The target is the transcription antitermination protein NusB from Rhodospirillales: MNSSNSDNKKIVGVDRSSARLSAVQALYEIDMTGVSADPVLLEFLKDRWKFHSELTKDDQENCPHIATPNYNLLTKIIRGVSAKQNEIDQIIRPSLSDEWTIERLEVILRAILRAGTFELITFAKVPAKVIINEYVNVARAFFDDNKPSLVNGVLDKISRVVRNAEMKNLSD

The starting design is a helical minibinder: MSKVERAKELYDEMIEAVKNGDKEGYEKAAEEMLDLLKDVLPEEEYEFLKSTKNPKKLIRFFKLFFVYSPGYILRHLFRRR

The two are predicted to dock like this:
Amino acid sequence: MNSSNSDNKKIVGVDRSSARLSAVQALYEIDMTGVSADPVLLEFLKDRWKFHSELTKDDQENCPHIATPNYNLLTKIIRGVSAKQNEIDQIIRPSLSDEWTIERLEVILRAILRAGTFELITFAKVPAKVIINEYVNVARAFFDDNKPSLVNGVLDKISRVVRNAEMKNLSD
Amino acid sequence: MSKVERAKELYDEMIEAVKNGDKEGYEKAAEEMLDLLKDVLPEEEYEFLKSTKNPKKLIRFFKLFFVYSPGYILRHLFRRR
């Protein structure tokens, strides 16, 4: 493992990127079914994603960053979004246009925005730009239109509200 | 056959069509899948799926229904409708 540091940058944090993708998938299921978060989380922690991950070798070849999720991050996102959904939605709502409600978004898009917003308000030590980029990448996995750019714009607007000091420093 | 079983059959047909380079077979199976789901998905979700033209992305999305949530979402949706 003595490769150059630049070559390792994409590999660092693969388990966290996998956790984010898995969390969005779990939140999608919760939203679509109305089932509580903990039963869905339990299925993701046991063998459901692991079993499917092993069976989706073709998917791994098409998505080279598939890895075992960081379980701690996965658990925090799923439970945190579910516990704070009203707060999270109230943060998202002003960042949408006035004629739109969060209930009118595509279900997968809503899940992405909720997970990203949760991380922005919770994990102050993770740079906002890292969080935003991670969820833009999740959007790219599902959308072939302008939705990744929309996710970037909405989460950037949210970050300027909830992380004002950090965002001013970065603009410098 | 049940709607869940038909949806699984169509999903398998979409994957096989992409593997074989069968563009017309893919498009036919994808259209039938979307028709099957039209009345049970939220309107915005249906429109998102209908607008998805990249076969790999649409198949990746349907993995939510058949691989990552093995039947839970579809059984819920078809039971309610």

The site on NusB includes a helical stretch bearing Gln25, Tyr28, Glu29, Met32 and Thr33, along with the segments from Glu43 to Leu55, Arg104 to Ile108 and Arg140 to Asp144. All structures and outcomes here are model predictions, and experiments might show different effects on binding. Each mutant is built on and compared with the reference, the best design so far.

## Position 73

The first mutant has valine in place of Ile73, a residue of binder helix 5 that rests against the target's Tyr28, Glu29, Met32 and Thr33. It underperforms badly in silico. Valine still reaches Glu29 and Met32 but not Tyr28 or Thr33, so it is probably too short to fill this space.

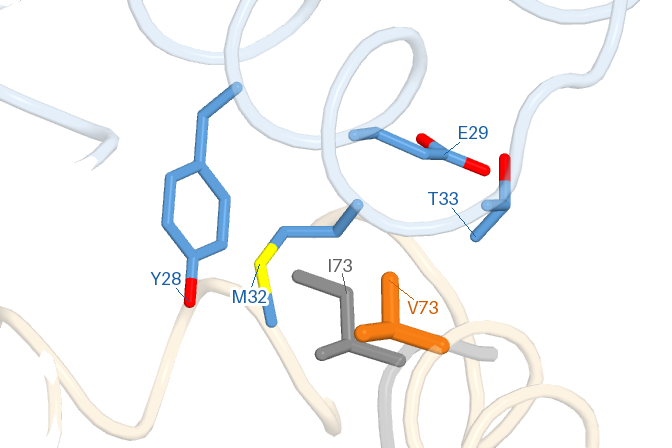
Valine in place of Ile73 near target Tyr28, Glu29, Met32 and Thr33, with the old side chain gray, the new one orange and the target's residues blue. Each close-up shows one of several predicted models, with close polar atoms joined by dashes; some don't hold up in repeat predictions, and the text doesn't count them.

## Positions 44 and 54

Tryptophan goes in place of Glu44, which lies against target Arg104, and lysine in place of Asn54, whose backbone hydrogen-bonds to target Asp144. The pair falls far short of the reference. The model cannot place the binder reliably, leaving no contacts to explain the result or separate the substitutions.

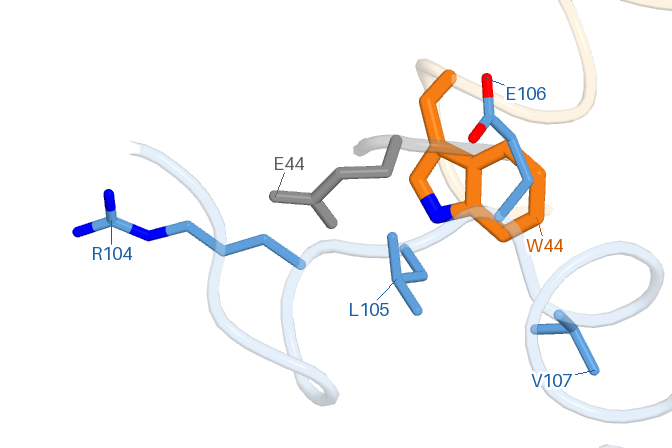
Tryptophan in place of Glu44, with target Arg104 to Val107.

## Position 45

Aspartate goes in place of Glu45 in helix 3. The glutamate touches target Tyr28 and Val107, hydrogen-bonding to the former and to the latter's backbone. This mutant outperforms the reference in silico and replaces it. Aspartate gives up Tyr28, keeps its hold on Val107 and adds contact with Glu106. The shorter acid may suit that backbone bond better.

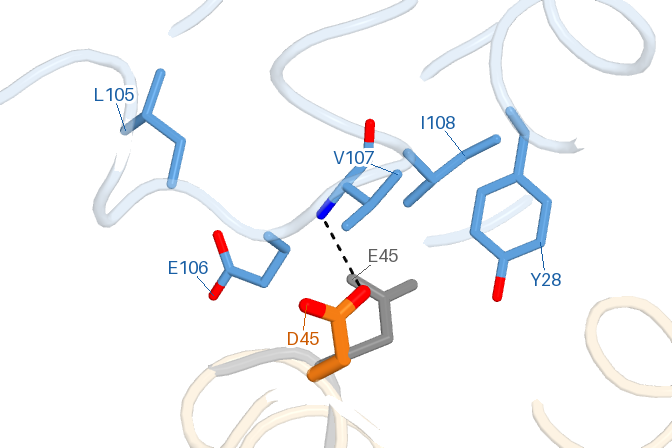
Aspartate in place of Glu45, with target Tyr28 and Leu105 to Ile108.

## Position 48

This mutant carries asparagine in place of Phe48, whose ring in helix 3 meets target Glu106, Phe142 and Phe143. It underperforms. Asparagine loses Phe142 and forms no hydrogen bond, so it seems to surrender aromatic packing with nothing in exchange.

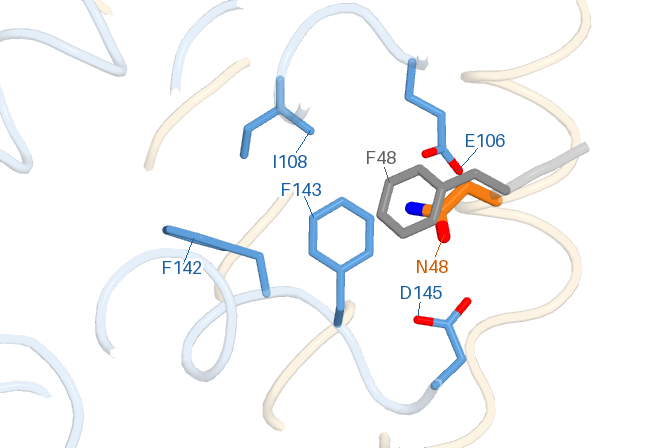
Asparagine in place of Phe48, with target Glu106, Ile108, Phe142, Phe143 and Asp145.

## Position 72

Arginine goes in place of Tyr72, a helix 5 residue that only grazes target Glu29. The mutant outperforms in silico and becomes the reference. Arginine lies along target Glu43 and forms salt bridges with both it and Glu29. Its long reach and broad, positively charged tip likely suit these acids better than a neutral ring.

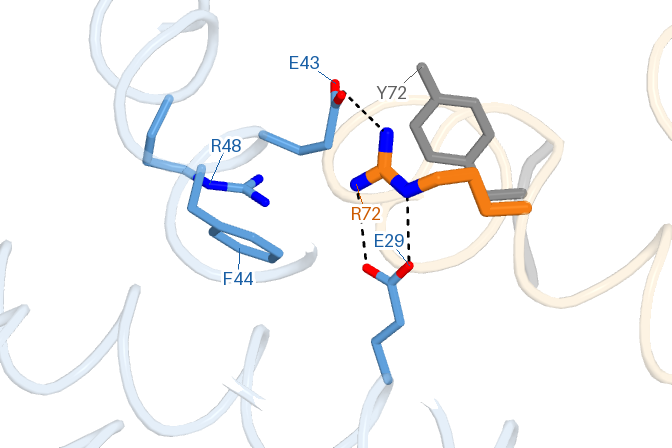
Arginine in place of Tyr72, with target Glu29, Glu43, Phe44 and Arg48.

## Positions 54 and 65

Serine in place of Asn54, the backbone partner of target Asp144, comes with histidine in place of Phe65, which leans on target Tyr28. Together they underperform by a wide margin. The binder shifts, and neither new residue keeps a stable contact. A more polar ring may sit poorly against Tyr28, but the serine could also be responsible.

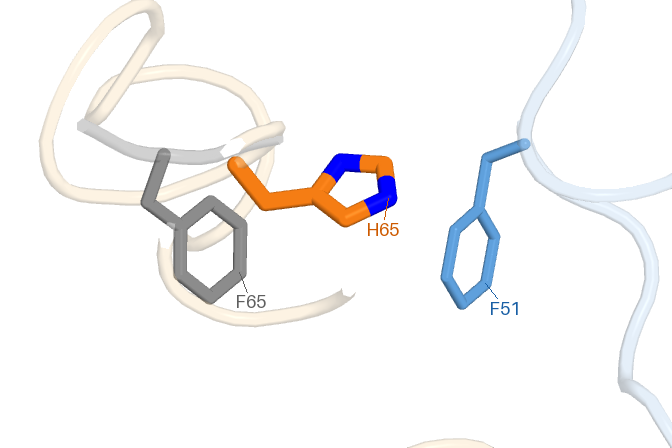
Histidine in place of Phe65, with target Phe51 and the old binder laid onto the new pose.

## Position 56

Here leucine stands in place of Lys56, a helix 4 residue with no lasting target contact. The mutant performs on a par with the reference, and lysine stays. Leucine finds no partner either, which probably explains the tie.

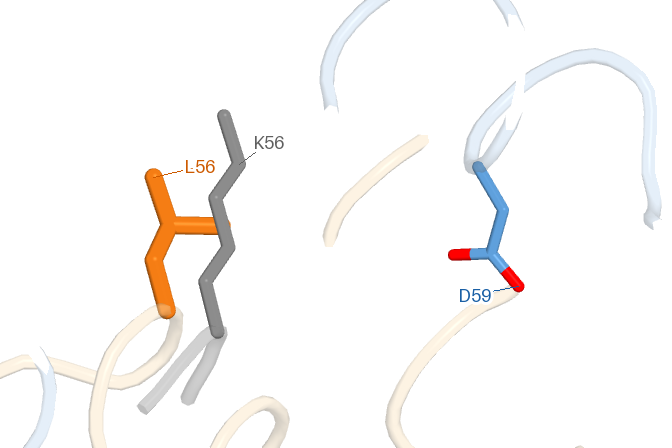
Leucine in place of Lys56, with target Asp59.

## Positions 64 and 72

Histidine goes in place of Leu64, which nestles against target Gln25, Tyr28 and Phe142, and glutamine in place of Arg72, the partner of target Glu29 and Glu43. The result is heavy underperformance in silico. Histidine hydrogen-bonds to the Gln25 backbone but loses Phe142, while neutral glutamine merely brushes the acids. Lost nonpolar packing and lost charge pairing may both contribute.

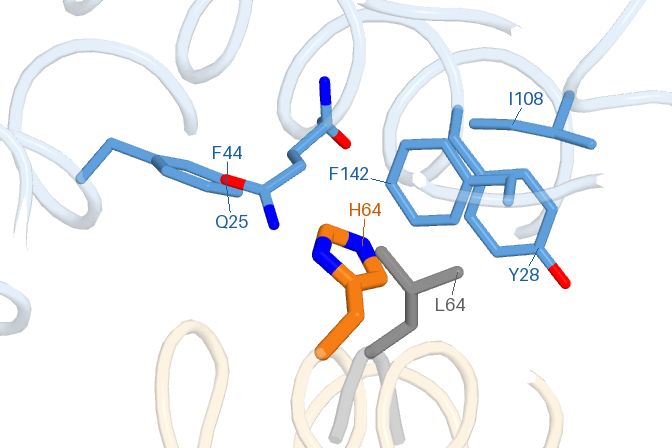
Histidine in place of Leu64, with target Gln25, Tyr28, Phe44, Ile108 and Phe142.

## Positions 72 and 76

This mutant has threonine in place of the salt-bridging Arg72 and glutamine in place of His76, which touches target Thr33. It underperforms. Glutamine keeps the Thr33 contact, whereas threonine hardly reaches Glu29 and misses Glu43. The missing salt bridges are the likelier cause, though this pair cannot establish it.

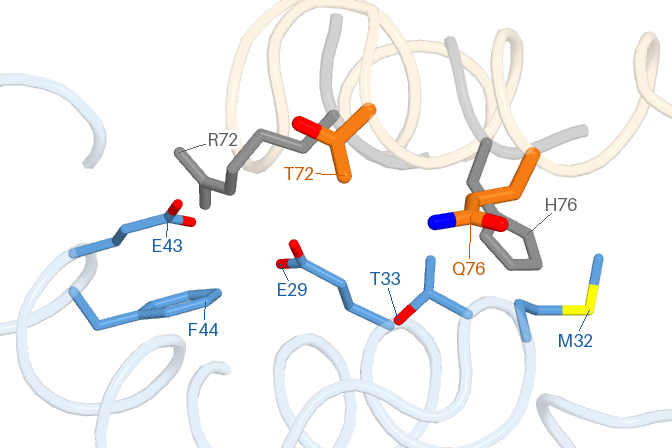
Threonine in place of Arg72 and glutamine in place of His76, with target Glu29, Met32, Thr33, Glu43 and Phe44.

## Position 76

Tyrosine goes in place of His76, the helix 5 neighbor of target Thr33. Performance is essentially unchanged, so histidine remains. Tyrosine rests on the same residue, suggesting that either ring serves for this modest contact.

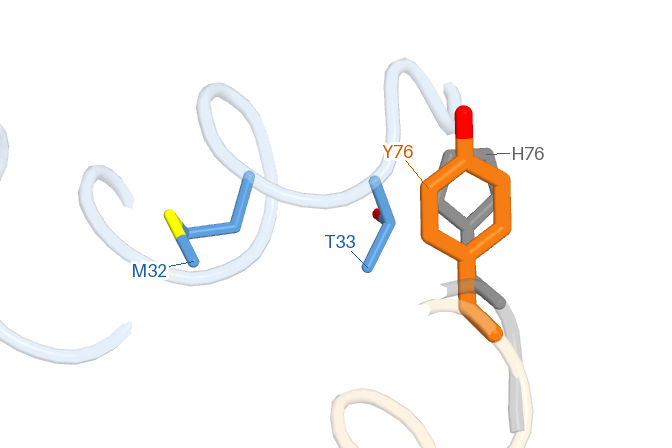
Tyrosine in place of His76, with target Met32 and Thr33.

## Positions 42 and 68

Glycine goes in place of Pro42, a loop residue against target Met32, and leucine in place of Tyr68, which contacts target Gln25, Phe44 and Arg48 and hydrogen-bonds to Arg48 through its backbone. The mutant underperforms in silico. Glycine loses Met32 and may loosen the loop, while leucine keeps Gln25 but trades the other partners for Phe51. Neither effect is isolated.

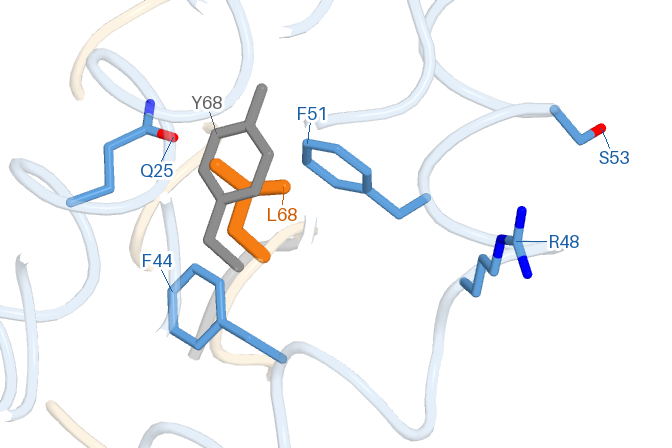
Leucine in place of Tyr68, with target Gln25, Phe44, Arg48, Phe51 and Ser53.

## Positions 48 and 67

Serine in place of Phe48, which meets target Glu106, Phe142 and Phe143, is paired with proline in place of Val67, which touches target Phe51. This combination greatly underperforms. Serine hydrogen-bonds to Glu106 but leaves both rings, and proline contacts target Arg48 instead of Phe51. Proline may also distort helix 4, so the cause is unresolved.

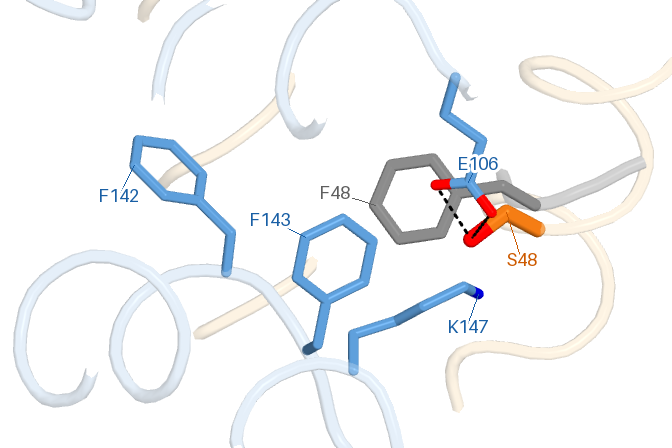
Serine in place of Phe48, with target Glu106, Phe142, Phe143 and Lys147.

## Position 72 again

Lysine goes in place of Arg72, which bridges target Glu29 and Glu43. It underperforms the reference. Lysine pairs with Glu43 alone, suggesting that positive charge is not enough and that arginine's wider guanidinium group is needed to span the acids.

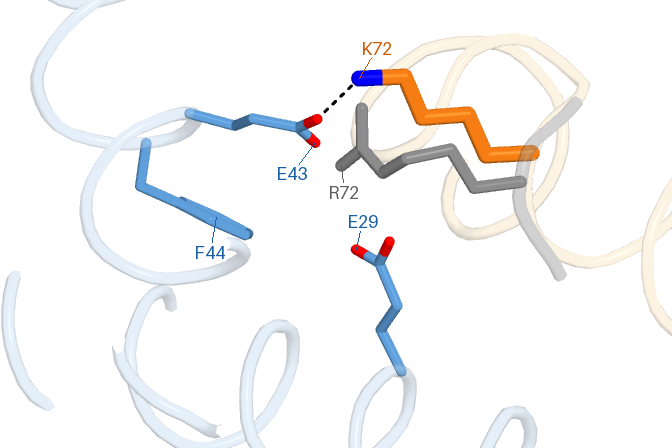
Lysine in place of Arg72, with target Glu29, Glu43 and Phe44.

## Position 48 again

Threonine goes in place of Phe48, beside target Glu106, Phe142 and Phe143. The two designs come out about even, and phenylalanine is retained. Threonine loses Phe142, as asparagine does, but keeps Phe143 and hydrogen-bonds to Glu106, which may offset the loss.

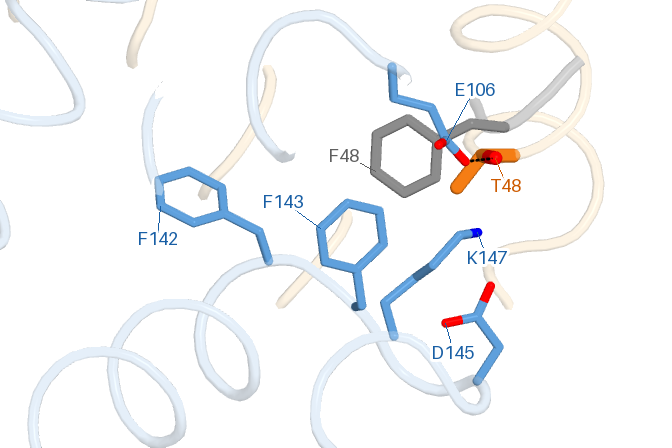
Threonine in place of Phe48, with target Glu106, Phe142, Phe143, Asp145 and Lys147.

## Positions 42 and 44

This mutant has tryptophan in place of Pro42, against target Met32, and tyrosine in place of Glu44, against target Arg104. It underperforms in silico. Tryptophan leaves Met32 for Glu103, Arg104, Leu105 and Val107, tyrosine hydrogen-bonds to Arg104, and binder Asp45 loses Glu106. Despite their new contacts, the bulky rings may disturb the neighboring fit.

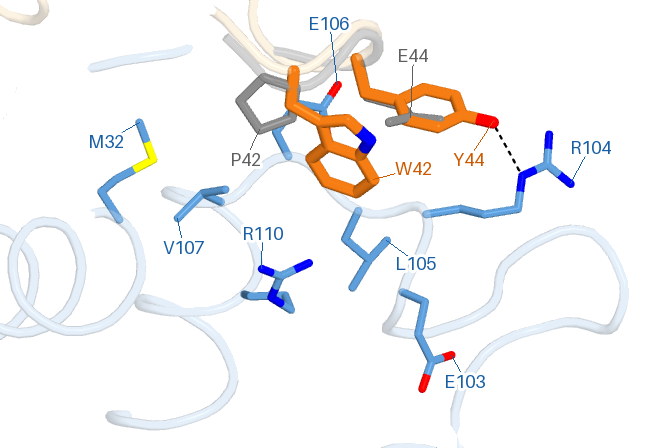
Tryptophan in place of Pro42 and tyrosine in place of Glu44, with target Met32, Glu103 to Val107 and Arg110.

## Position 57

Tryptophan goes in place of Lys57 in helix 4. The lysine hydrogen-bonds to the backbone of target Arg140 and Phe143 and forms a salt bridge with Asp144. The substitution underperforms. Tryptophan spreads over Arg140 to Asp144 without those polar bonds, and binder Lys53 loses its backbone bond to Asp144. This oxygen-rich helix end apparently prefers a charged donor to broad packing.

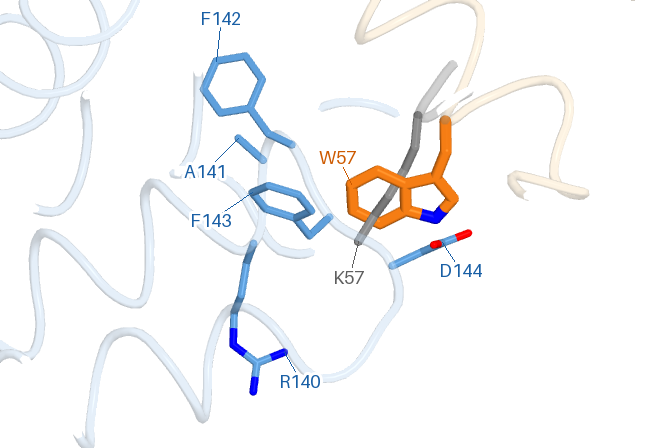
Tryptophan in place of Lys57, with target Arg140 to Asp144.

## Another substitution at 48

Glutamine goes in place of Phe48, again facing target Glu106, Phe142 and Phe143. It roughly matches the reference, which stays as it is. Glutamine loses Phe142 but reaches target Asp145 and Lys147 with hydrogen bonds, perhaps compensating as threonine seems to.

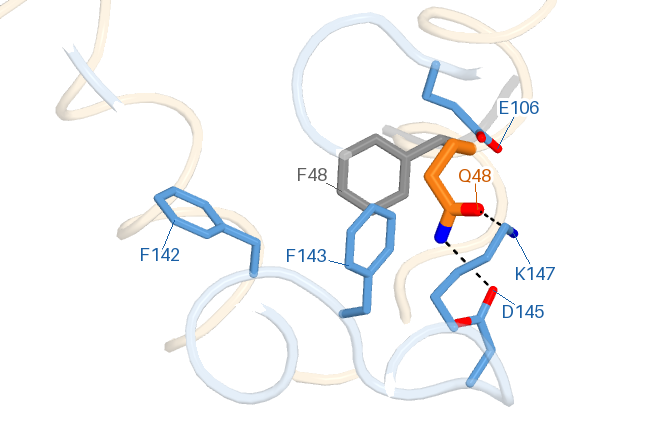
Glutamine in place of Phe48, with target Glu106, Phe142, Phe143, Asp145 and Lys147.

## Positions 67 and 68

Isoleucine goes in place of Val67, which touches target Phe51, and valine in place of Tyr68, which contacts target Gln25, Phe44 and Arg48. The pair outperforms in silico and is carried forward. Val68 takes over Phe51, while Ile67 has no consistent partner. Binder Phe48 gains target Ile108, and binder Lys57 gains Ala141 and Phe142. Helix 4 may be settling differently, but other contacts vanish, and neither substitution can be credited alone.

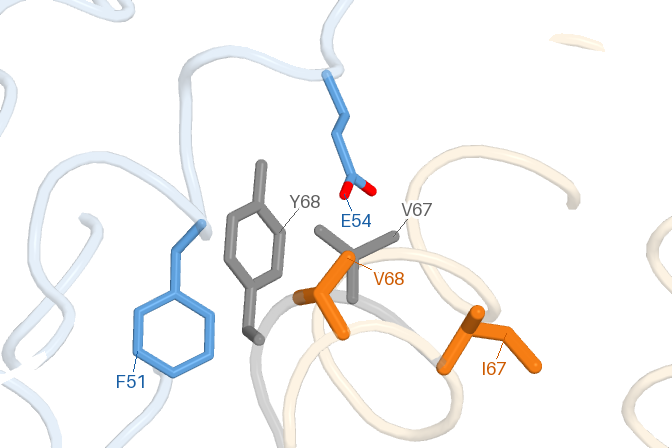
Valine in place of Tyr68 and isoleucine in place of Val67, with target Phe51 and Glu54 and the old binder laid onto the new pose.

## The resulting design

The best design carries Asp45, Ile67, Val68 and Arg72, has a confidently predicted interface, and far outperforms the start in silico: MSKVERAKELYDEMIEAVKNGDKEGYEKAAEEMLDLLKDVLPEEDYEFLKSTKNPKKLIRFFKLFFIVSPGRILRHLFRRR

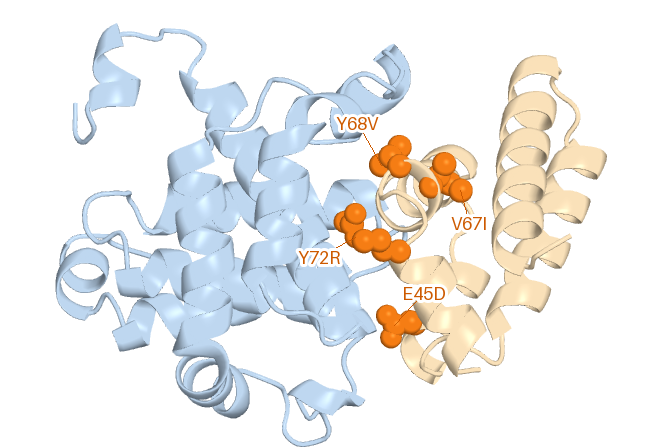
The final complex, with the target pale blue, the binder pale orange and side chains that differ from the start as orange spheres.

The predictions favor a nonpolar center with well-placed charges around it. Binder Phe61, Leu64, Phe65 and Ile73 together cover the target surface around Gln25, Tyr28, Ile108 and Phe142. Isoleucine is preferred to valine at 73, while the case for Leu64 and Phe65 rests on paired substitutions, and Phe61 is untested. Around them, the model favors arginine at 72 for target Glu29 and Glu43, lysine at 57 for the Arg140 to Asp144 segment, aspartate at 45 for the Val107 backbone, and Val68 against target Phe51, in combination with Ile67.

Binder position 48 accepts phenylalanine, threonine or glutamine, position 76 accepts histidine or tyrosine, and position 56 accepts lysine or leucine. The predictions argue against asparagine at 48, lysine or neutral residues at 72, and tryptophan at 57. Less certainly, since these appear only in pairs, they also discourage histidine at 64 or 65, proline at 67, bulky rings at 44, and replacing Pro42 or Asn54.